The target is profilin from pear (Pyrus communis): SWQAYVDDHLMCDIDGHHLTAAAILGHDGSVWAQSSTFPKFKPEEITAIMKDFDEPGSLAPTGLHLGGTKYMVIQGEGGAVIRGKKGSGGVTVKKTSQALVFGIYEEPLTPGQCNMIVERLGDYLIDQGL

The starting binder is a nanobody, numbered sequentially along its chain: QVQLVESGGGLVQAGGSLRLSCAASRSTSIPFIMGWYRQAPGKQRELVADIFATGKAYYADSVKGRFTIARDNAKNTAYLQMNSLKPEDTAVYYCNALLRGPSPTILWGQGTQVTVSS

Backbone model:
């Protein structure tokens, strides 16, 4: 099930820590699966994220908004990955052919660990045509 | 049906080495990712290492420099070489595979006990 991907492969423990929240959404914002901790988000937030994937850089002036939280957009990979930072935490969003994979972290989990967890699942989904 | 066949666990003294094996039997395609998780008593299962079909590997910081993951795609088998073992490495080690196919599938092995005595 999609929930097993979230529970076993996004919310997994790494060196005693795990993501704060994770989700797999369709490009239209439909929820395929999410952790119980994933913030309640608005459709327009997902639309804005998808616009940045289509037109890289569109979120930089205004930030990435998710669940009412604003993240400063930092170095990403245009059309594939958006990374955001807020204080000691952040978010990674990986776009696949059909989905968006989200990981939200706080210290002591590092940005690199969050990126690895999110992007490796995203790469798997891309390989499967998803 | 594809099954994960695990071997290689056991009891070893601190500073010693073990090699775990995990074969994806009856698979008609190379698994996209193969890897190892571990679970110590009273702890959550944690990622140890995984390896893509391309050979790219990821390691938990606690095992970097001591553990090496490799795969033999001709045999659909992954190996975890565990060197400089510490009592903290004591856990049940679970093989995991993300399979390619028309219905993407995640498989888990039954687990292999690794015990590192002081």

The site on profilin comprises a helical stretch from Trp2 to His9, a loop from Cys12 to Gly16, and a helical stretch from Gln113 to Gln128. The nanobody meets it with both CDR and framework residues. All structures and binding outcomes here come from computation, not measurement. Each variant is compared with the baseline, the best design so far.

## Variant 1: D50N/G101R

The binder's Asp50, in CDR2, forms a salt bridge with target Arg120, and the backbone of Gly101, in CDR3, hydrogen-bonds to target Gln128. Binding under D50N/G101R is predicted to be severely impaired, and no reliable pose emerges. Asparagine lacks the charge for the bridge, but the bulky new arginine could also be responsible.

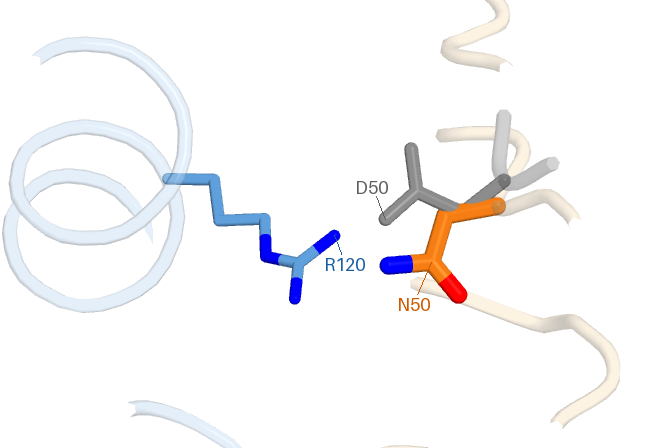
D50N beside target Arg120, with the old side chain gray, the new one orange and target residues blue. Dashes in these pictures mark polar contacts in a single prediction; the text follows the consensus of the predictions, so the two can differ.

## Variant 2: R100I/P104A

In CDR3, Arg100 forms a salt bridge with target Asp127, while Pro104 rests against target Tyr124 and Gln128. Predicted affinity falls far below the baseline, and the binder's placement becomes uncertain. Losing the charge pair, loosening the loop by removing proline, or both could explain this.

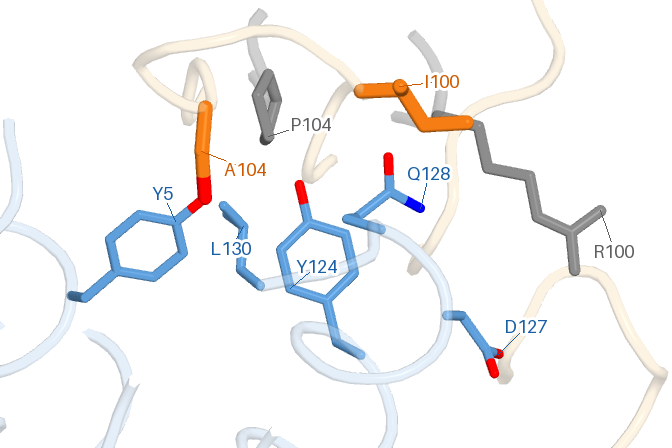
R100I and P104A with target Tyr5, Tyr124, Asp127, Gln128 and Leu130.

## Variant 3: L99R/R100T

The backbone of CDR3 Leu99 hydrogen-bonds to target Tyr124, next to the Arg100 salt bridge. Under L99R/R100T, the modelled interaction is strongly disfavored, with no dependable pose. An arginine one place earlier apparently cannot stand in for Arg100, although either change could be harmful by itself.

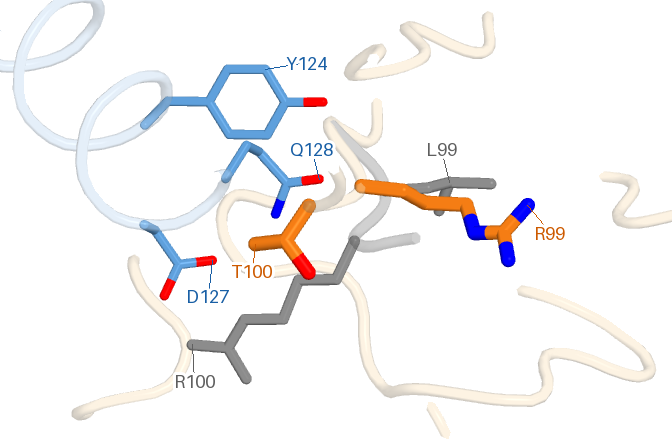
L99R and R100T laid onto the baseline pose, with target Tyr124, Asp127 and Gln128.

## Variant 4: F52L

Phe52, in CDR2, lies against target Arg120. F52L is predicted to be favorable for binding and becomes the baseline. Leu52 makes no consistent target contact, but elsewhere the binder's Tyr37 gains a hydrogen bond to the backbone of target Asp8, Leu98 reaches His9, and the Pro104 backbone bonds to Tyr5. The smaller side chain may let the nanobody settle closer to the N-terminal helix.

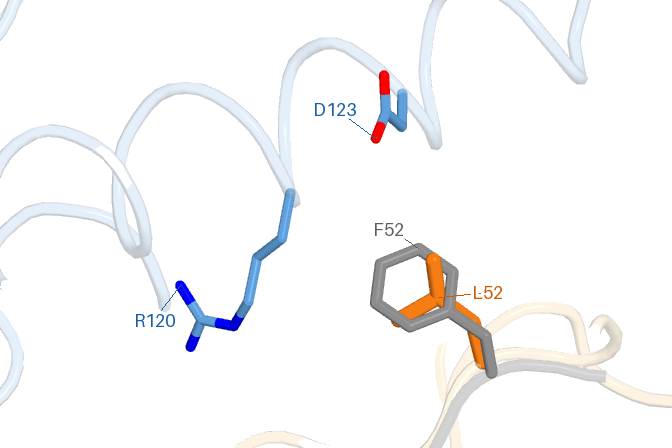
F52L with target Arg120 and Asp123.

## Variant 5: R100K/T105M

Arg100 still pairs with target Asp127, and Thr105, also in CDR3, only grazes target Tyr5 and Tyr124. Predicted binding is greatly impaired. Yet Lys100 keeps the salt bridge, and the Met105 backbone hydrogen-bonds to both tyrosines. Framework Tyr37 does lose its hydrogen bond to target His9, but the contacts do not readily explain so large a drop.

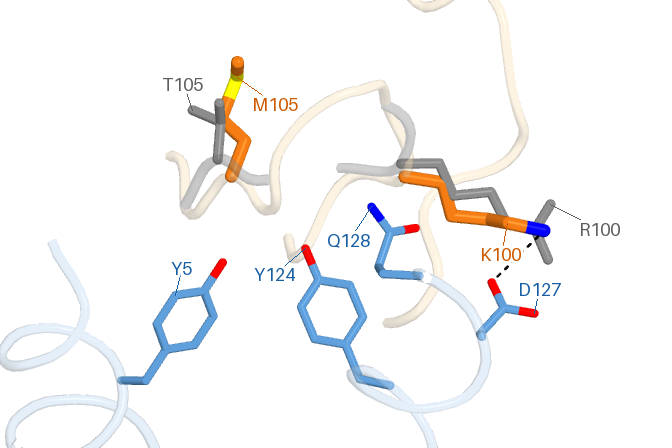
R100K and T105M with target Tyr5, Tyr124, Asp127 and Gln128.

## Variant 6: L98F

Leu98, in CDR3, contacts target His9 and Tyr124, bridging the two helices. Computed affinity improves with L98F, which is carried forward. Phe98 keeps both partners, while the binder's Ile106 gains contact with Tyr124 and Trp108 with His9. A broad, flat ring probably fills the space between these aromatic target residues better than leucine does.

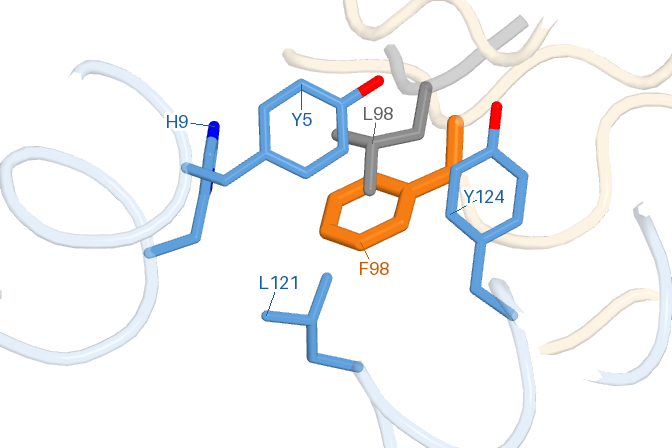
L98F with target Tyr5, His9, Leu121 and Tyr124.

## Variant 7: I33M/I106T

Ile33, in CDR1, touches target Arg120, and Ile106, in CDR3, lies against target Tyr5, His9 and Tyr124. The interaction is predicted to be favored, and both changes enter the baseline. Met33 now contacts Tyr124, as does Leu52, while Thr106 keeps only Tyr5.

The binder's Arg100 loses its bridge to Asp127, so that pairing is dispensable in this setting. Repacking around Tyr124 may compensate, but neither change can be credited alone.

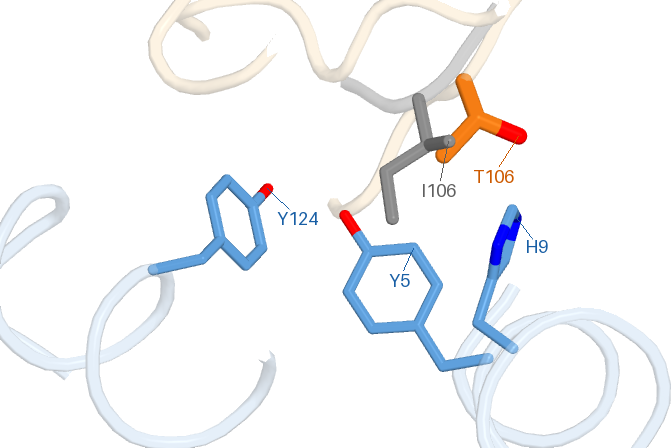
I106T with target Tyr5, His9 and Tyr124.

## Variant 8: D50Y/P104D

Asp50 retains its bridge to target Arg120. Pro104 now sits against target Ser1, Trp2 and Tyr5, with a backbone hydrogen bond to Ser1. D50Y/P104D is predicted to be highly unfavorable, and yields no trustworthy pose. Removing the acid beside Arg120 and placing a charge against aromatic rings are both plausible causes.

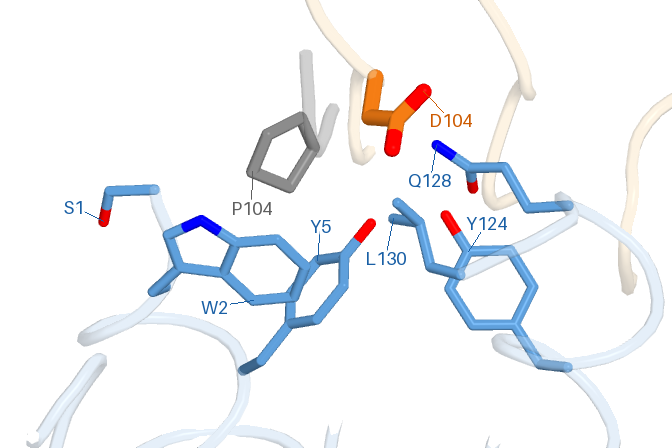
P104D laid onto the baseline pose, with target Ser1, Trp2, Tyr5, Tyr124, Gln128 and Leu130.

## Variant 9: Y59K

Tyr59, in CDR2, makes only glancing contact with target Met116. Binding is predicted to be preserved, and the baseline stands. Lys59 is equally peripheral, although neighboring Tyr58 gains contact with target Asp123. This side chain seems to contribute little to the interface.

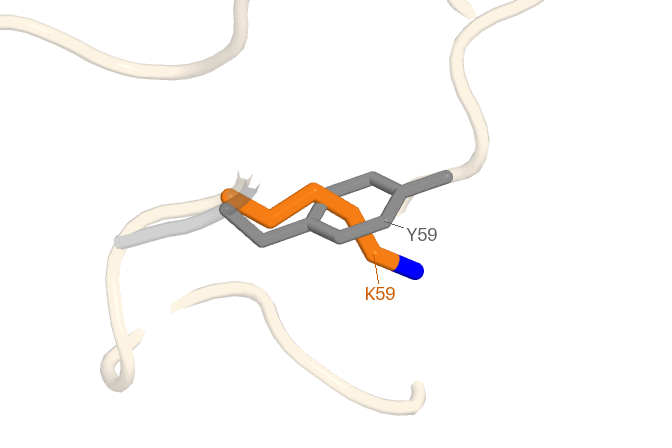
Y59K, with no target residue close enough to be drawn.

## Variant 10: F32L/T106L

Phe32, in CDR1, covers target Tyr124, Asp127 and Gln128, while Thr106 touches target Tyr5. Predicted affinity is diminished relative to the baseline. Leu32 gives up Asp127, and Leu106 extends to target Ala4 and His9, while the binder's Pro104 loses hold of Ser1. Added bulk at 106 may displace CDR3, though the two changes are not separated here.

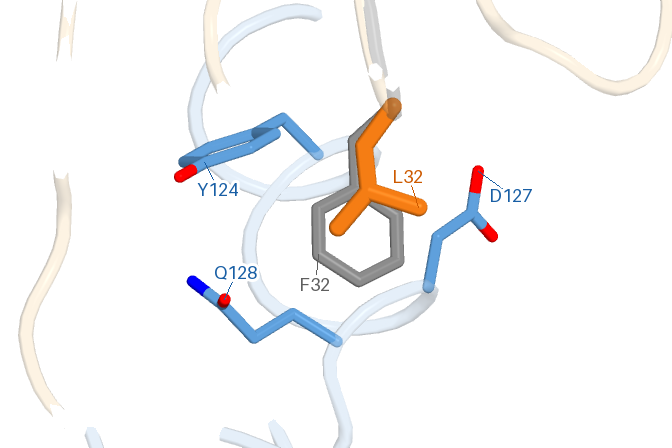
F32L with target Tyr124, Asp127 and Gln128.

## Variant 11: F98T

In the current baseline, Phe98 nestles among target Tyr5, His9, Leu121 and Tyr124. Under F98T, the modelled interaction is strongly disfavored, and no convincing pose remains. Small, polar threonine probably leaves this largely hydrophobic pocket unfilled.

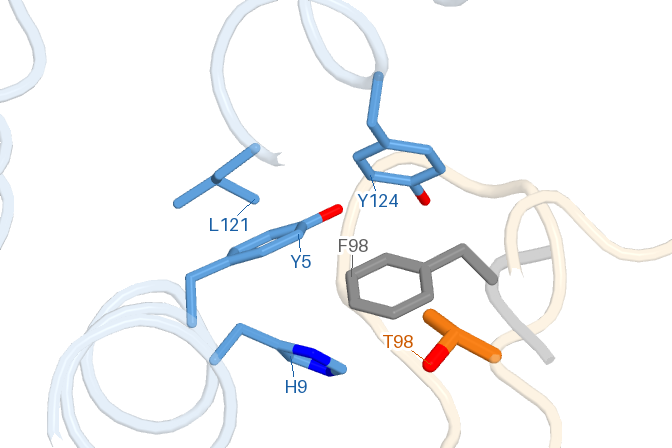
F98T with target Tyr5, His9, Leu121 and Tyr124.

## Variant 12: F98P

Proline replaces the same ring between the target's helices. F98P is predicted to be unfavorable for binding. Pro98 still touches Tyr5, His9 and Tyr124 but misses Leu121, and the binder's Tyr37 and Trp108 no longer pack against His9. Proline is nonpolar but seems too short to fill the pocket.

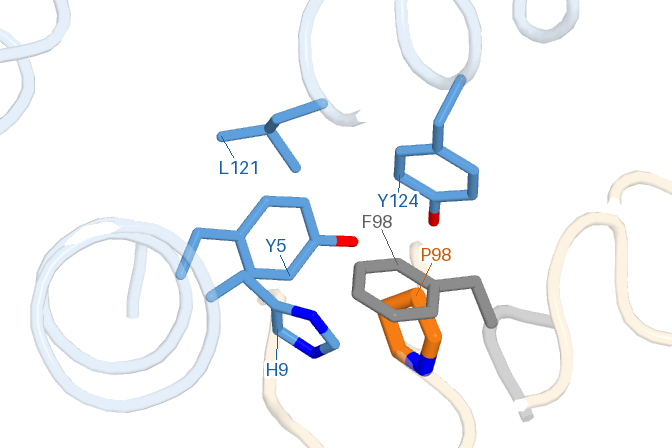
F98P with target Tyr5, His9, Leu121 and Tyr124.

## Variant 13: N96K

Asn96, at the base of CDR3, only brushes target His9. Predicted binding is impaired by N96K. Lys96 brings a positive charge close to target Arg120, and the binder's Phe98 loses contact with Leu121. Repulsion probably unsettles the center of the interface, outweighing a new hydrogen bond from Thr106 to target His9.

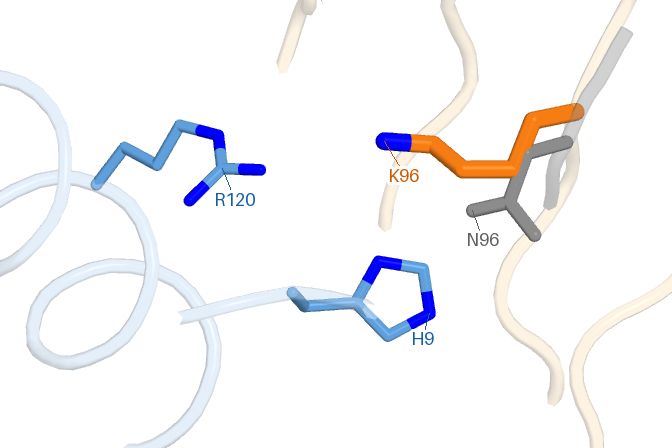
N96K with target His9 and Arg120.

## Variant 14: F32K

Phe32 rests on target Tyr124, Asp127 and Gln128. Computed affinity is retained with F32K, and the baseline is unchanged. Lys32 keeps Tyr124 and Gln128, presumably through its hydrocarbon stem, but forms no salt bridge with Asp127. A ring thus appears optional here, which hints, without proving it, that T106L was the costly change in variant 10.

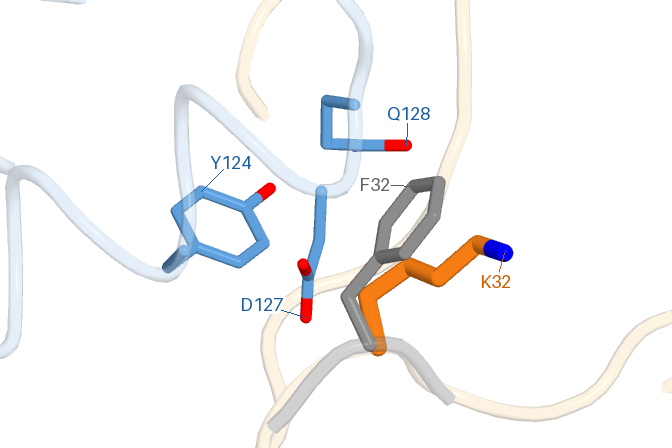
F32K with target Tyr124, Asp127 and Gln128.

## Variant 15: F98I

Isoleucine replaces Phe98 amid target Tyr5, His9, Leu121 and Tyr124. The interaction is predicted to be disfavored. Ile98 misses Leu121, while the binder's Thr106 loses Tyr5 and Trp108 loses His9. Together with leucine, threonine and proline, this suggests that the pocket rewards the reach and shape of a phenyl ring beyond hydrophobicity alone.

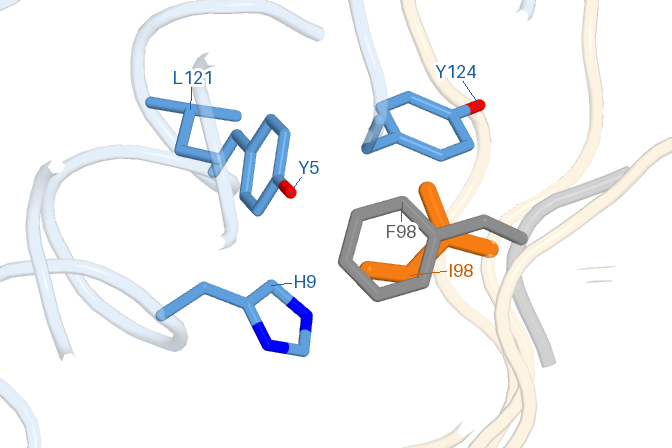
F98I with target Tyr5, His9, Leu121 and Tyr124.

## Variant 16: G101T

Gly101, in CDR3, now lies just within reach of target Gln128. G101T is predicted to be neutral for binding and is not adopted. Thr101 remains marginal, although the binder's Leu99 gains a backbone hydrogen bond to Gln128. This edge of the interface evidently has room for a small side chain.

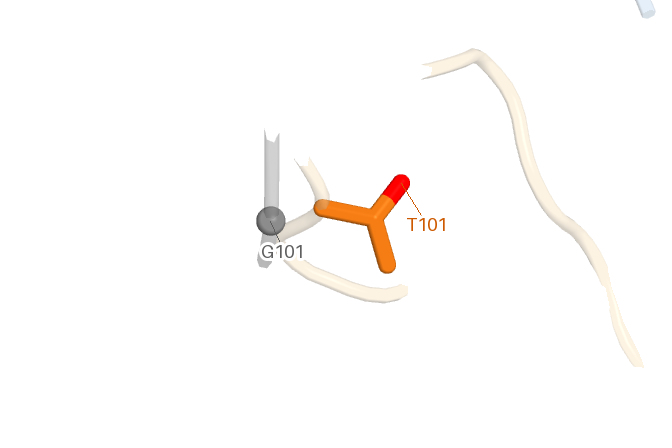
G101T, with no target residue near enough to be drawn.

## What the target asks of a binder

The best design is variant 7, which carries I33M/F52L/L98F/I106T and is predicted to bind far better than the starting nanobody, with a confidently modelled interface: QVQLVESGGGLVQAGGSLRLSCAASRSTSIPFMMGWYRQAPGKQRELVADILATGKAYYADSVKGRFTIARDNAKNTAYLQMNSLKPEDTAVYYCNAFLRGPSPTTLWGQGTQVTVSS

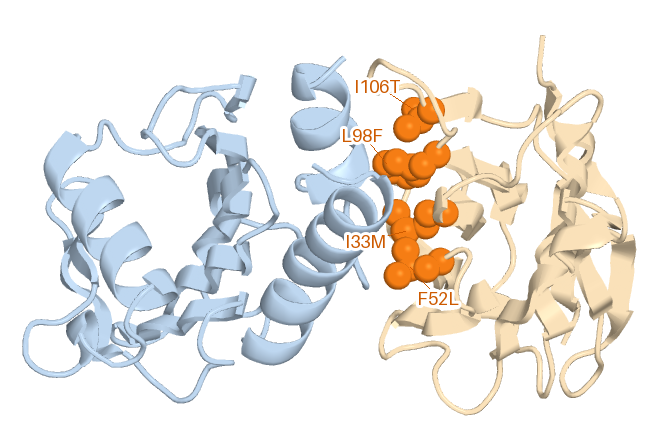
The whole final complex, with the target pale blue, the binder pale orange and side chains that differ from the start as orange spheres.

Above all, the predictions favor phenylalanine at binder position 98, filling the pocket formed by target Tyr5, His9, Leu121 and Tyr124. They prefer leucine to phenylalanine at 52, and favor Met33 and Thr106 as a pair. Positions 32, 59 and 101 tolerate the single changes tried.

The framework also carries the modelled interface: Tyr37 hydrogen-bonds to target His9 and Arg120, while Glu46, Leu47, Asp61 and Ser62 engage the loop at Asp13 and Asp15. These positions are untested. In CDR2, Asp50 pairs with target Arg120 and Lys56 with target Asp123.

The predictions argue against smaller or polar residues at 98 and a positive charge at 96, near Arg120. They also favor keeping the acidic Asp50, Arg100 and the rigid Pro104. Every variant that replaces one of these fares much worse, though always with a second change present, so their individual importance remains uncertain.